Side-chain choices for a nanobody against YdhX

The site on YdhX, a ferredoxin-like protein from Escherichia coli O157:H7, poses a mixed chemical problem: charged, polar and oily side chains lie close together, and a binder must compensate for the water it strips from each polar group it covers. Here the binder is a 121-residue nanobody.

Target sequence: NTRQEKEVRYAMIHDESRCNGCNICARACRKTNHAPAQGSRLSIAHIPVTDNDNETQYHFFRQSCQHCEDAPCIDVCPTGASWRDEQGIVRVEKSQCIGCSYCIGACPYQVRYLNPVTKVADKCDFCAESRLAKGFPPICVSACPEHALIFGREDSPEIQAWLQDNKYYQYQLPGAGKPHLYRRFGQHLIKKENV

Starting binder sequence: EVQLVESGGGLVQPGGSLTLSCAASGSISSTATMAWYRQAPGKKRELVAGIANMVFKYYMDSVKGRFTISRDNAKNSVYLQMNSLRAEDTAVYYCTAREVDADSDDIDLYWGQGTLVTVSS

Here is the predicted structure of the unmutated complex.
Amino acid sequence: NTRQEKEVRYAMIHDESRCNGCNICARACRKTNHAPAQGSRLSIAHIPVTDNDNETQYHFFRQSCQHCEDAPCIDVCPTGASWRDEQGIVRVEKSQCIGCSYCIGACPYQVRYLNPVTKVADKCDFCAESRLAKGFPPICVSACPEHALIFGREDSPEIQAWLQDNKYYQYQLPGAGKPHLYRRFGQHLIKKENV
Amino acid sequence: EVQLVESGGGLVQPGGSLTLSCAASGSISSTATMAWYRQAPGKKRELVAGIANMVFKYYMDSVKGRFTISRDNAKNSVYLQMNSLRAEDTAVYYCTAREVDADSDDIDLYWGQGTLVTVSS
Repeated sequence: NTRQEKEVRYAMIHDESRCNGCNICARACRKTNHAPAQGSRLSIAHIPVTDNDNETQYHFFRQSCQHCEDAPCIDVCPTGASWRDEQGIVRVEKSQCIGCSYCIGACPYQVRYLNPVTKVADKCDFCAESRLAKGFPPICVSACPEHALIFGREDSPEIQAWLQDNKYYQYQLPGAGKPHLYRRFGQHLIKKENV
Repeated sequence: EVQLVESGGGLVQPGGSLTLSCAASGSISSTATMAWYRQAPGKKRELVAGIANMVFKYYMDSVKGRFTISRDNAKNSVYLQMNSLRAEDTAVYYCTAREVDADSDDIDLYWGQGTLVTVSS
């Protein structure tokens, strides 16, 4: 099994040009993953922007774990509860998490929370146990009526085809390495450079 | 209930700088989008800058390169650093927060009471 050392990573693409901000993906995520009242693995930010008529429009921006290649949340975890599995998914082992919140502070994307019911860190895990292990895509992908979420192995022909057209970008912050969430330009954000 | 309180406004000469602060009392989700609007007398309220999380930022064209929005979730605060101020920047500046309810389609939109910025020689 000479290829077992080569990591196979999943990627998710948020096509912002298809997204209408309806929040159905986040609600499905909360139901499927039993989110507490004060926490969420996934949210869609409504970022105000000005259109050509000087009217406020909204850019819909997915906020969730990026499954970073150099994940600071793993580096700071004192018990090893935060770890990366063989599919490149950053995981939290609940039985080993002591609730210290170091990973929440370390995440540059601020997409982890401390679940007040379970008392452990929680975040998007691509529905690894609830969906992927059973042969289904993450629930957010299945739930989106606009088909704005694409999920698959990063090395697959389908994902690679999506990445070749130069209309995708990654929102990469310092200190975490390559993110595995890709984004297509939103229909209401017409900028050459975001700063 | 969330209350937003702006501070940092005042009188400044053209070319000067001001820092506006907006502190939230109460719980605001880290996933909420925060923004600054302004309204000059007799004019339509306009979006100046917005920030999602701590890192995704938007600016109206006339303030790009002069204004910087930032956010400190630990302090429940958002800031607007305004440099190279011009007479046309004179307005009441309002802090806002926009949250989509996690379990419904409801949108919570909170507004501060505003802070006056006057740019005059």

All structures and outcomes below come from computation rather than measurement. Numbering runs sequentially along each chain, without an antibody scheme. Each step makes substitutions in the working design, the best binder so far.

1. Problem: Serine 104 in CDR3 grazes target Asn23 and Arg27. Would serine 104 to aspartate tighten or loosen the predicted grip? Solution: Probably loosen it. No reliable pose emerges, so contacts cannot explain why.

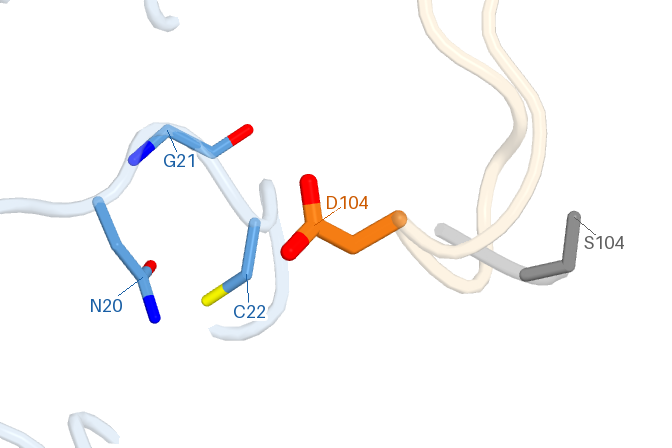
Serine 104 (gray) to aspartate (orange) near target Asn20, Gly21 and Cys22 (blue), with the old binder overlaid on the new pose. These views use one predicted model apiece and draw its polar contacts as dashes; the description keeps to bonds found in a majority of the models.

2. Problem: Threonine 31 in CDR1 rests against target Ser43. Would the threonine 31 to glycine variant be expected to bind better or worse? Solution: Probably worse. Its placement is uncertain; glycine removes the side chain and may make the loop too flexible.

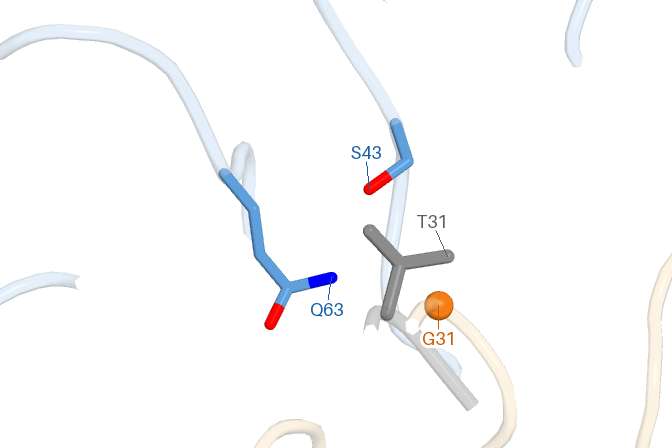
Threonine 31 to glycine, with target Ser43 and Gln63.

3. Problem: Binder tyrosine 58 in CDR2 touches target Val49. Does tyrosine 58 to glutamate make a better predicted binder? Solution: Yes, by far, and it becomes the working design. Glutamate contacts target Ile47 and Val49, while binder Asn53 settles against target Gln63. A smaller, more polar residue may suit this strand.

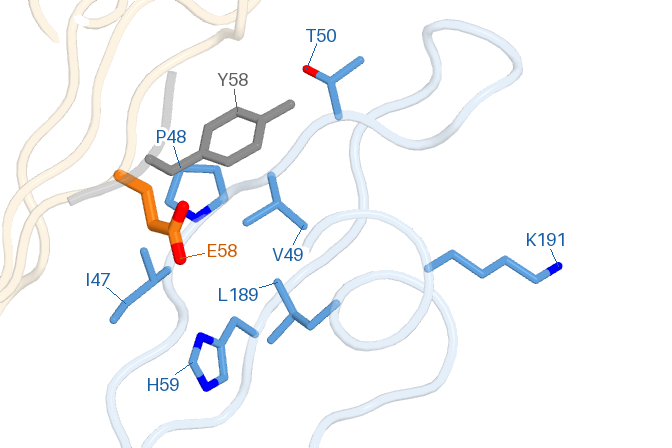
Tyrosine 58 to glutamate, with target Ile47, Val49 and Lys191.

4. Problem: Binder Thr31 touches target Ser43, while CDR3's Ala102, Ser104 and Ile107 respectively touch target Arg30, hydrogen-bond to Arg27 and graze His46. Would threonine 31 to serine, alanine 102 to glutamate, serine 104 to threonine and isoleucine 107 to valine tighten or loosen the modelled grip? Solution: Loosen it. Glutamate forms a salt bridge with target Arg30, but fading contacts at binder positions 31 and 104 may outweigh it.

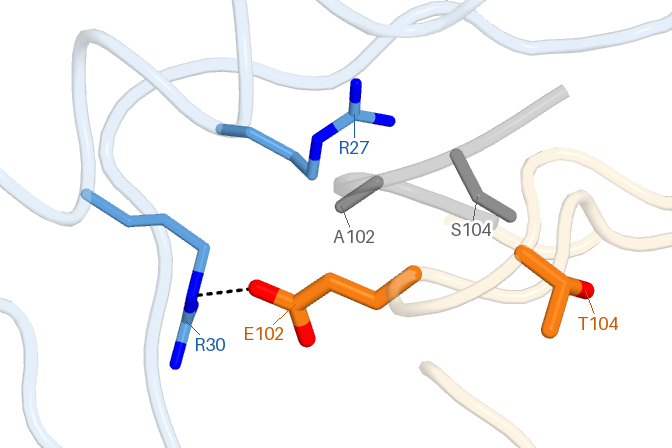
Alanine 102 to glutamate and serine 104 to threonine, overlaid near target Arg27 and Arg30.

5. Problem: Arginine 98 in CDR3 lies against target His46 and Tyr58, hydrogen-bonding to both. Would the arginine 98 to alanine variant bind better or worse? Solution: Far worse, by prediction, with no dependable pose. Alanine presumably cannot reach either ring.

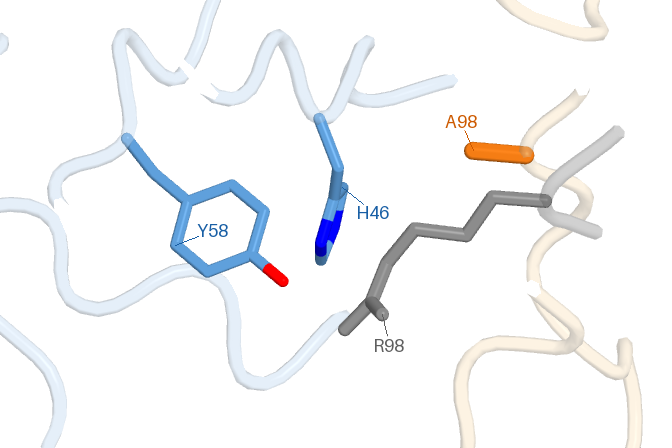
Arginine 98 to alanine, with target His46 and Tyr58.

6. Problem: Against those same rings, does arginine 98 to lysine make a better predicted binder? Solution: No, it is about the same, and arginine stays. Lysine touches both and hydrogen-bonds to target His46, suggesting that a long, positive donor is what matters.

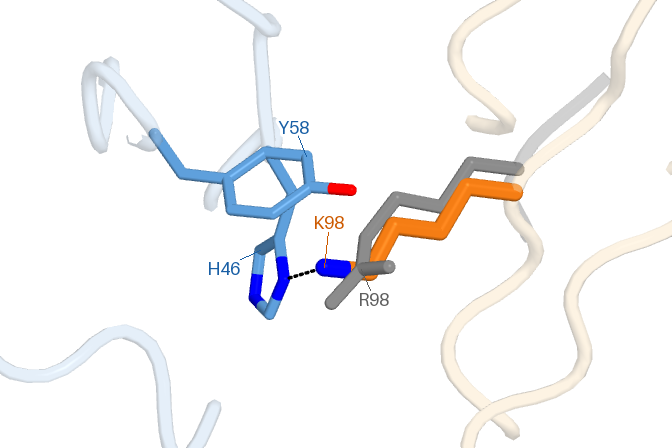
Arginine 98 to lysine, with target His46 and Tyr58.

7. Problem: Phenylalanine 56 in CDR2 contacts target Ile47, His59, Phe61 and Tyr171; binder Thr31, Arg98 and Ser104 sit as above. Would threonine 31 to serine, phenylalanine 56 to tryptophan, arginine 98 to glutamate and serine 104 to threonine tighten or loosen the computed grip? Solution: Loosen it greatly, leaving no credible pose. The charge reversal is a plausible cause, though it is not isolated.

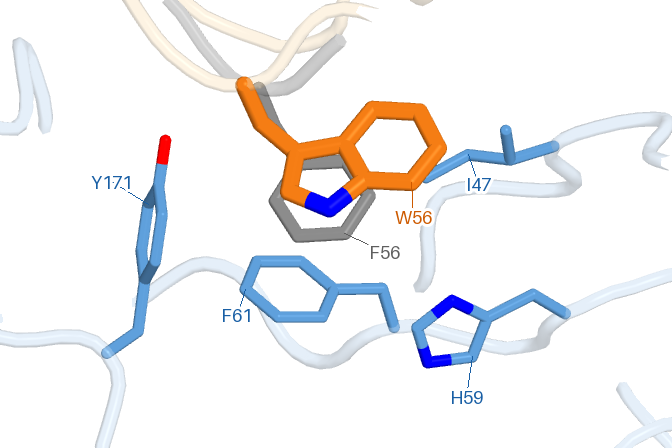
Phenylalanine 56 to tryptophan, with target Ile47, His59, Phe61 and Tyr171.

8. Problem: Asparagine 53 in CDR2 hydrogen-bonds to target Gln63 and the Tyr109 backbone; binder Phe56, Glu58 and Ile107 sit as above. Would a variant with asparagine 53 to leucine, phenylalanine 56 to methionine, glutamate 58 to threonine and isoleucine 107 to valine bind better or worse? Solution: Better, by prediction, and all four carry forward. Leucine meets target Ala45, Phe61 and Gln63, and methionine keeps most of phenylalanine's partners. Threonine reaches target Ile190, and valine target His46. Better nonpolar fit may explain the shared gain.

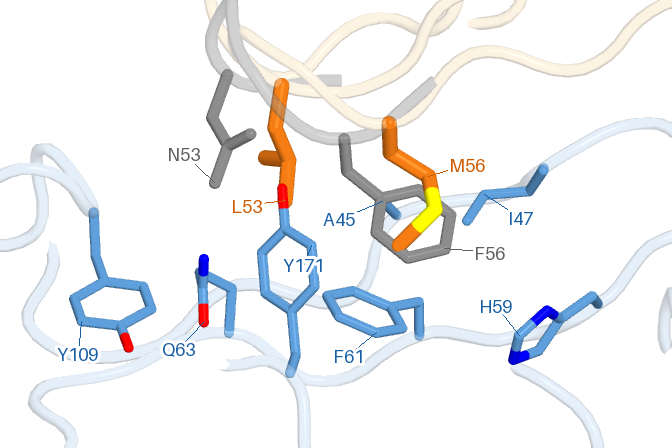
Phenylalanine 56 to methionine and asparagine 53 to leucine, with target Ile47, Phe61, Gln63 and Tyr171.

9. Problem: Binder Met54 in CDR2 lacks a steady partner, and Arg98 holds its two rings. Binder Asp101 bonds through its backbone to target Asn23, and Ala102 touches target Arg30. Do methionine 54 to histidine, arginine 98 to tryptophan, aspartate 101 to tyrosine and alanine 102 to tryptophan make a better predicted binder? Solution: No, a far worse one, with no trustworthy pose. Crowding by the new rings or the loss of arginine could be responsible.

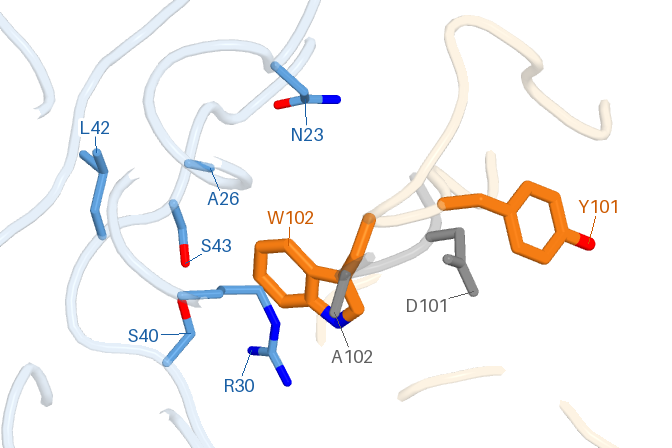
Alanine 102 to tryptophan and aspartate 101 to tyrosine, with target Asn23, Ala26 and Arg30.

10. Problem: Aspartate 105 in CDR3 only brushes target Cys22 and Arg27. Would aspartate 105 to leucine tighten or loosen the predicted grip? Solution: Tighten it greatly, giving a new working design. Leucine nestles against target Asn23, Ile24 and Arg27. Covering nonpolar surface at the start of this helix seems worth more than a nearby negative charge.

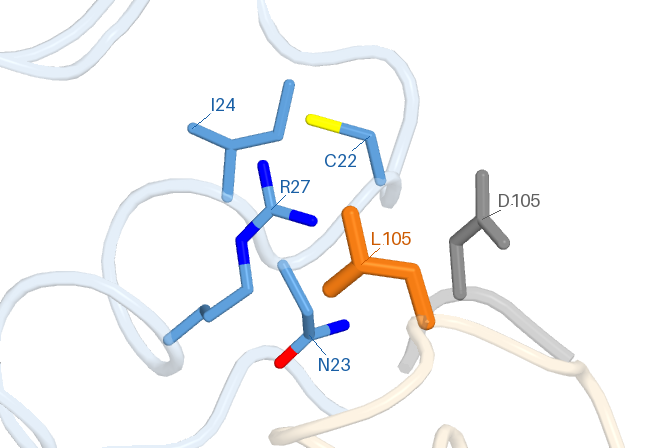
Aspartate 105 to leucine, with target Asn23, Ile24 and Arg27.

11. Problem: Binder Leu53 now touches target Gln63 and Gln110, and Met54 lies among target Phe61, Gln63, Gln66, Tyr109, Val111 and Tyr171. Binder Thr58 hydrogen-bonds to the target's Pro48 backbone, and Asp103 pairs with target Arg30. Would a variant with leucine 53 to alanine, methionine 54 to asparagine, threonine 58 to valine and aspartate 103 to tryptophan bind better or worse? Solution: Far worse, as modelled. Tryptophan lies along the target helix, but methionine's packing, threonine's hydrogen bond and the salt bridge disappear; each loss may contribute.

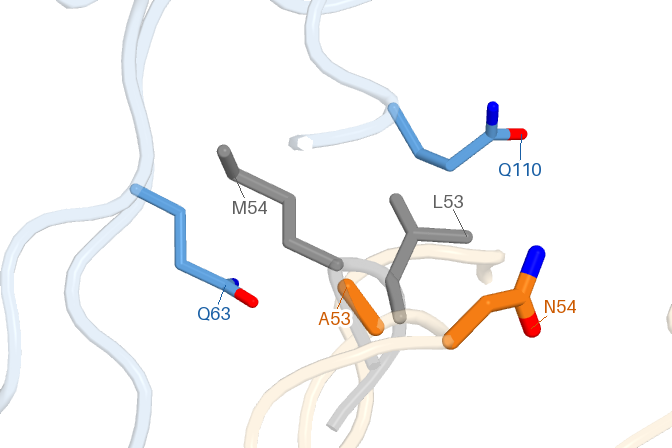
Methionine 54 to asparagine and leucine 53 to alanine, overlaid near target Gln63 and Gln110.

12. Problem: Binder Met54 and Met56 share target Phe61 and Tyr171, while binder Ala102 and Leu105 line the helix. Do methionine 54 to aspartate, methionine 56 to phenylalanine, alanine 102 to glutamate and leucine 105 to aspartate make a better predicted binder? Solution: No, a far worse one. The pose shifts and binder Asp54 has no steady partner, although Asp105 pairs with target Arg27. Reversing step 10 likely explains part of the loss.

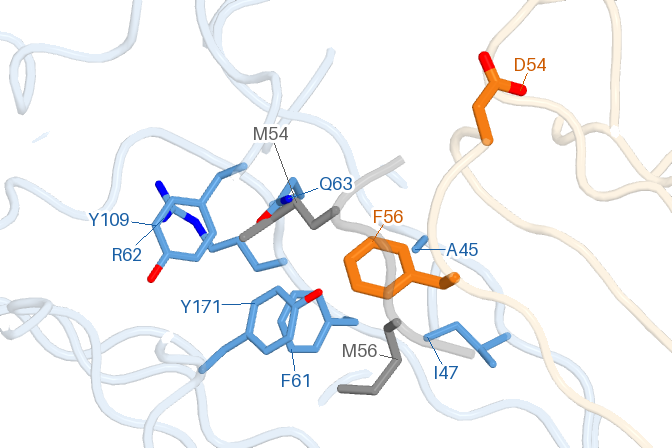
Methionine 56 to phenylalanine and methionine 54 to aspartate, with target Ile47, Phe61 and Tyr171.

13. Problem: Starting from those same CDR2 contacts and the bridge to target Arg30, would leucine 53 to asparagine, methionine 54 to tyrosine, methionine 56 to valine and aspartate 103 to glutamine tighten or loosen the expected grip? Solution: Loosen it. Asparagine bonds to the target backbone and valine keeps much of the packing, but tyrosine engages only target Gln110 and glutamine forfeits the salt bridge. Either loss could matter.

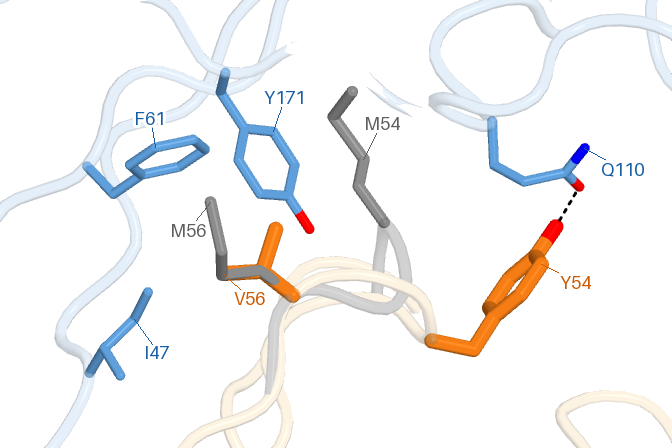
Methionine 54 to tyrosine and methionine 56 to valine, overlaid near target Phe61, Gln110 and Tyr171.

14. Problem: Alanine 102 touches target Ala26 and Arg30. Would the alanine 102 to glutamine variant bind better or worse? Solution: Neither; predicted binding is about the same, and alanine stays. Glutamine keeps those contacts and adds hydrogen bonds to target Ser40 and the Leu42 backbone, which perhaps only replace bonds to water.

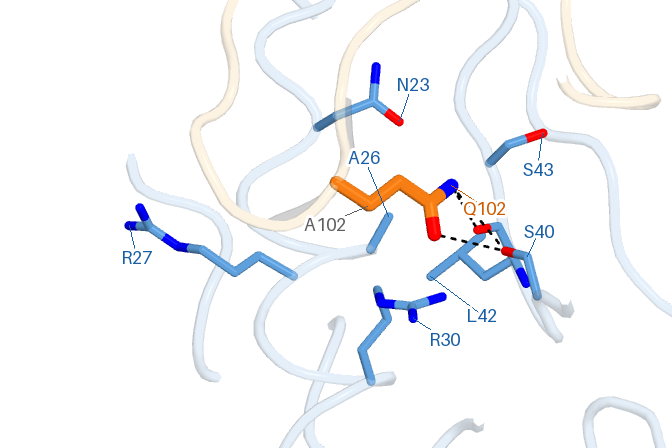
Alanine 102 to glutamine, with target Ala26, Arg30, Ser40 and Leu42.

15. Problem: Leucine 105 covers target Asn23, Ile24 and Arg27. Does leucine 105 to tyrosine make a better predicted binder? Solution: No, a far worse one. Tyrosine touches target Cys22 and Ile24 and hydrogen-bonds to Arg27, but the binder shifts, losing some CDR1 and CDR2 contacts. The ring may be too bulky.

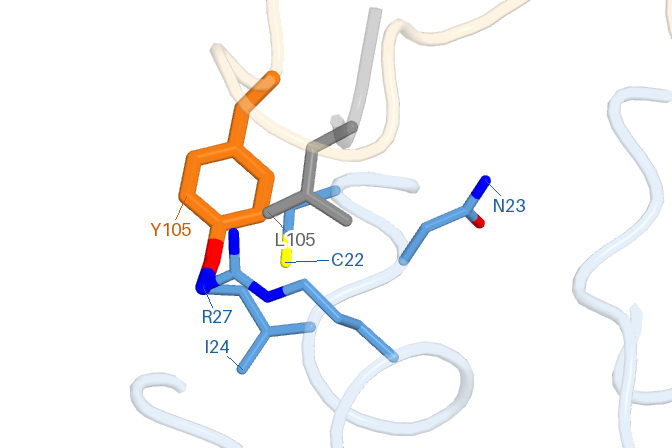
Leucine 105 to tyrosine, with target Cys22, Ile24 and Arg27.

16. Problem: Glycine 26 in CDR1 has no lasting target contact. Would glycine 26 to tyrosine tighten or loosen the modelled grip? Solution: Loosen it. Tyrosine finds no partner either, and binder Val55 and Thr58 lose hydrogen bonds. Local contacts do not explain this.

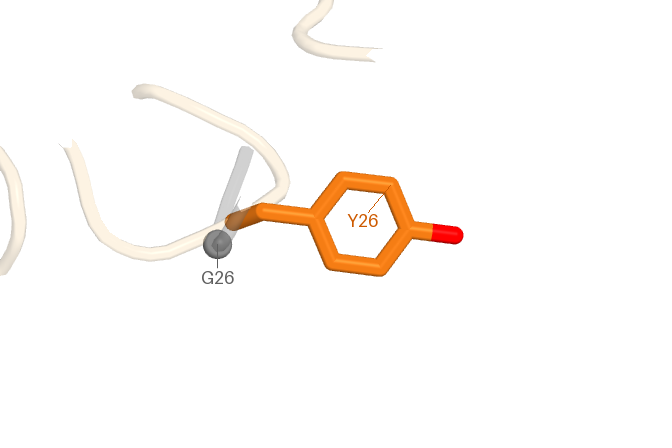
Glycine 26 to tyrosine, overlaid, with no target residue close enough to draw.

17. Problem: Threonine 58 touches target Ile190 and hydrogen-bonds to the Pro48 backbone. Would the threonine 58 to leucine variant be expected to bind better or worse? Solution: Worse than the working design. Leucine only skims target Ile47 and Pro48, and the pose moves, plausibly because the anchoring hydroxyl is gone.

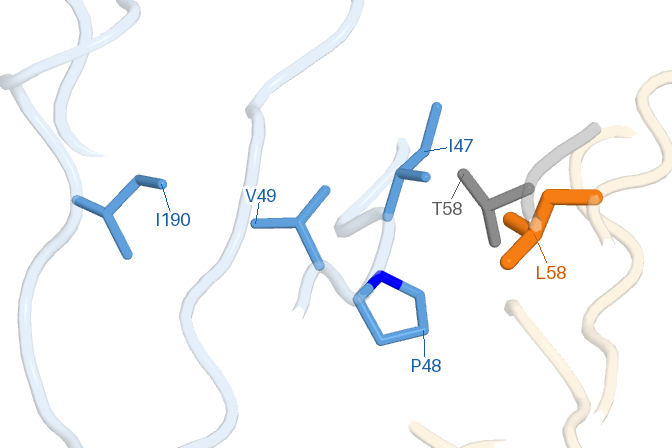
Threonine 58 to leucine, with target Ile47, Pro48 and Ile190.

18. Problem: Valine 100 in CDR3 sits against target Asn23 and His46. Does valine 100 to glutamine make a better predicted binder? Solution: No, a worse one. Glutamine adds hydrogen bonds to target His46 and the Gly21 and Cys22 backbone, but binder Arg98 loses its bond to target Tyr58. The longer side chain may disturb its neighbours.

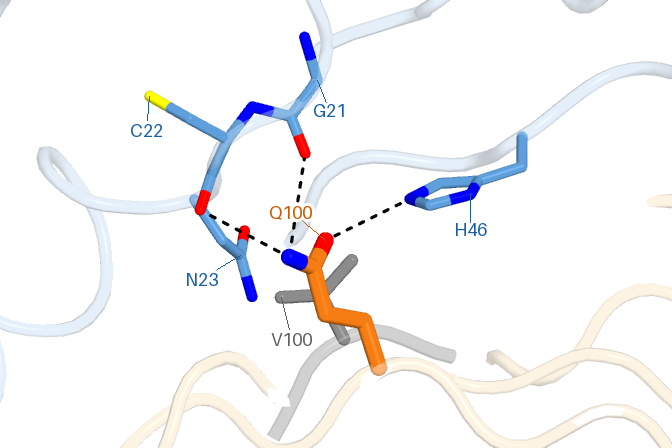
Valine 100 to glutamine, with target Gly21, Cys22, Asn23 and His46.

The best design overall comes from step 10 and is predicted to bind far better than the start. It differs by Leu53, Met56, Thr58, Leu105 and Val107.

Final binder sequence: EVQLVESGGGLVQPGGSLTLSCAASGSISSTATMAWYRQAPGKKRELVAGIALMVMKTYMDSVKGRFTISRDNAKNSVYLQMNSLRAEDTAVYYCTAREVDADSLDVDLYWGQGTLVTVSS

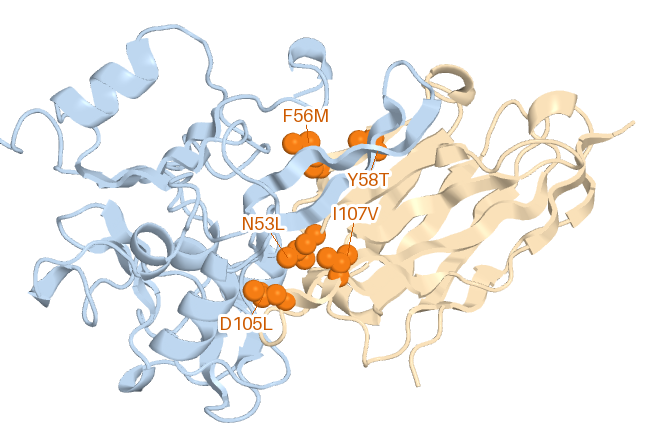
The final complex, with the target pale blue, the binder pale orange and side chains that differ from the start as orange spheres.

In CDR3, the predictions favor a long, positive residue at 98 against target His46 and Tyr58, compact valine at 100, and leucine at 105 against the helix, where binder Asp103 also pairs with target Arg30. In CDR2, they favor a modestly sized polar residue at 58. They also favor leucine at 53 and flexible, nonpolar methionines at 54 and 56, the latter two against target Phe61 and Tyr171, although that evidence comes only from combined substitutions.

The predictions argue against a short side chain at binder position 98, tyrosine at 26, 58 or 105, leucine at 58, and probably glycine at 31 or aspartate at 104. They give little reason to add a hydrogen bond or salt bridge at the expense of existing contacts.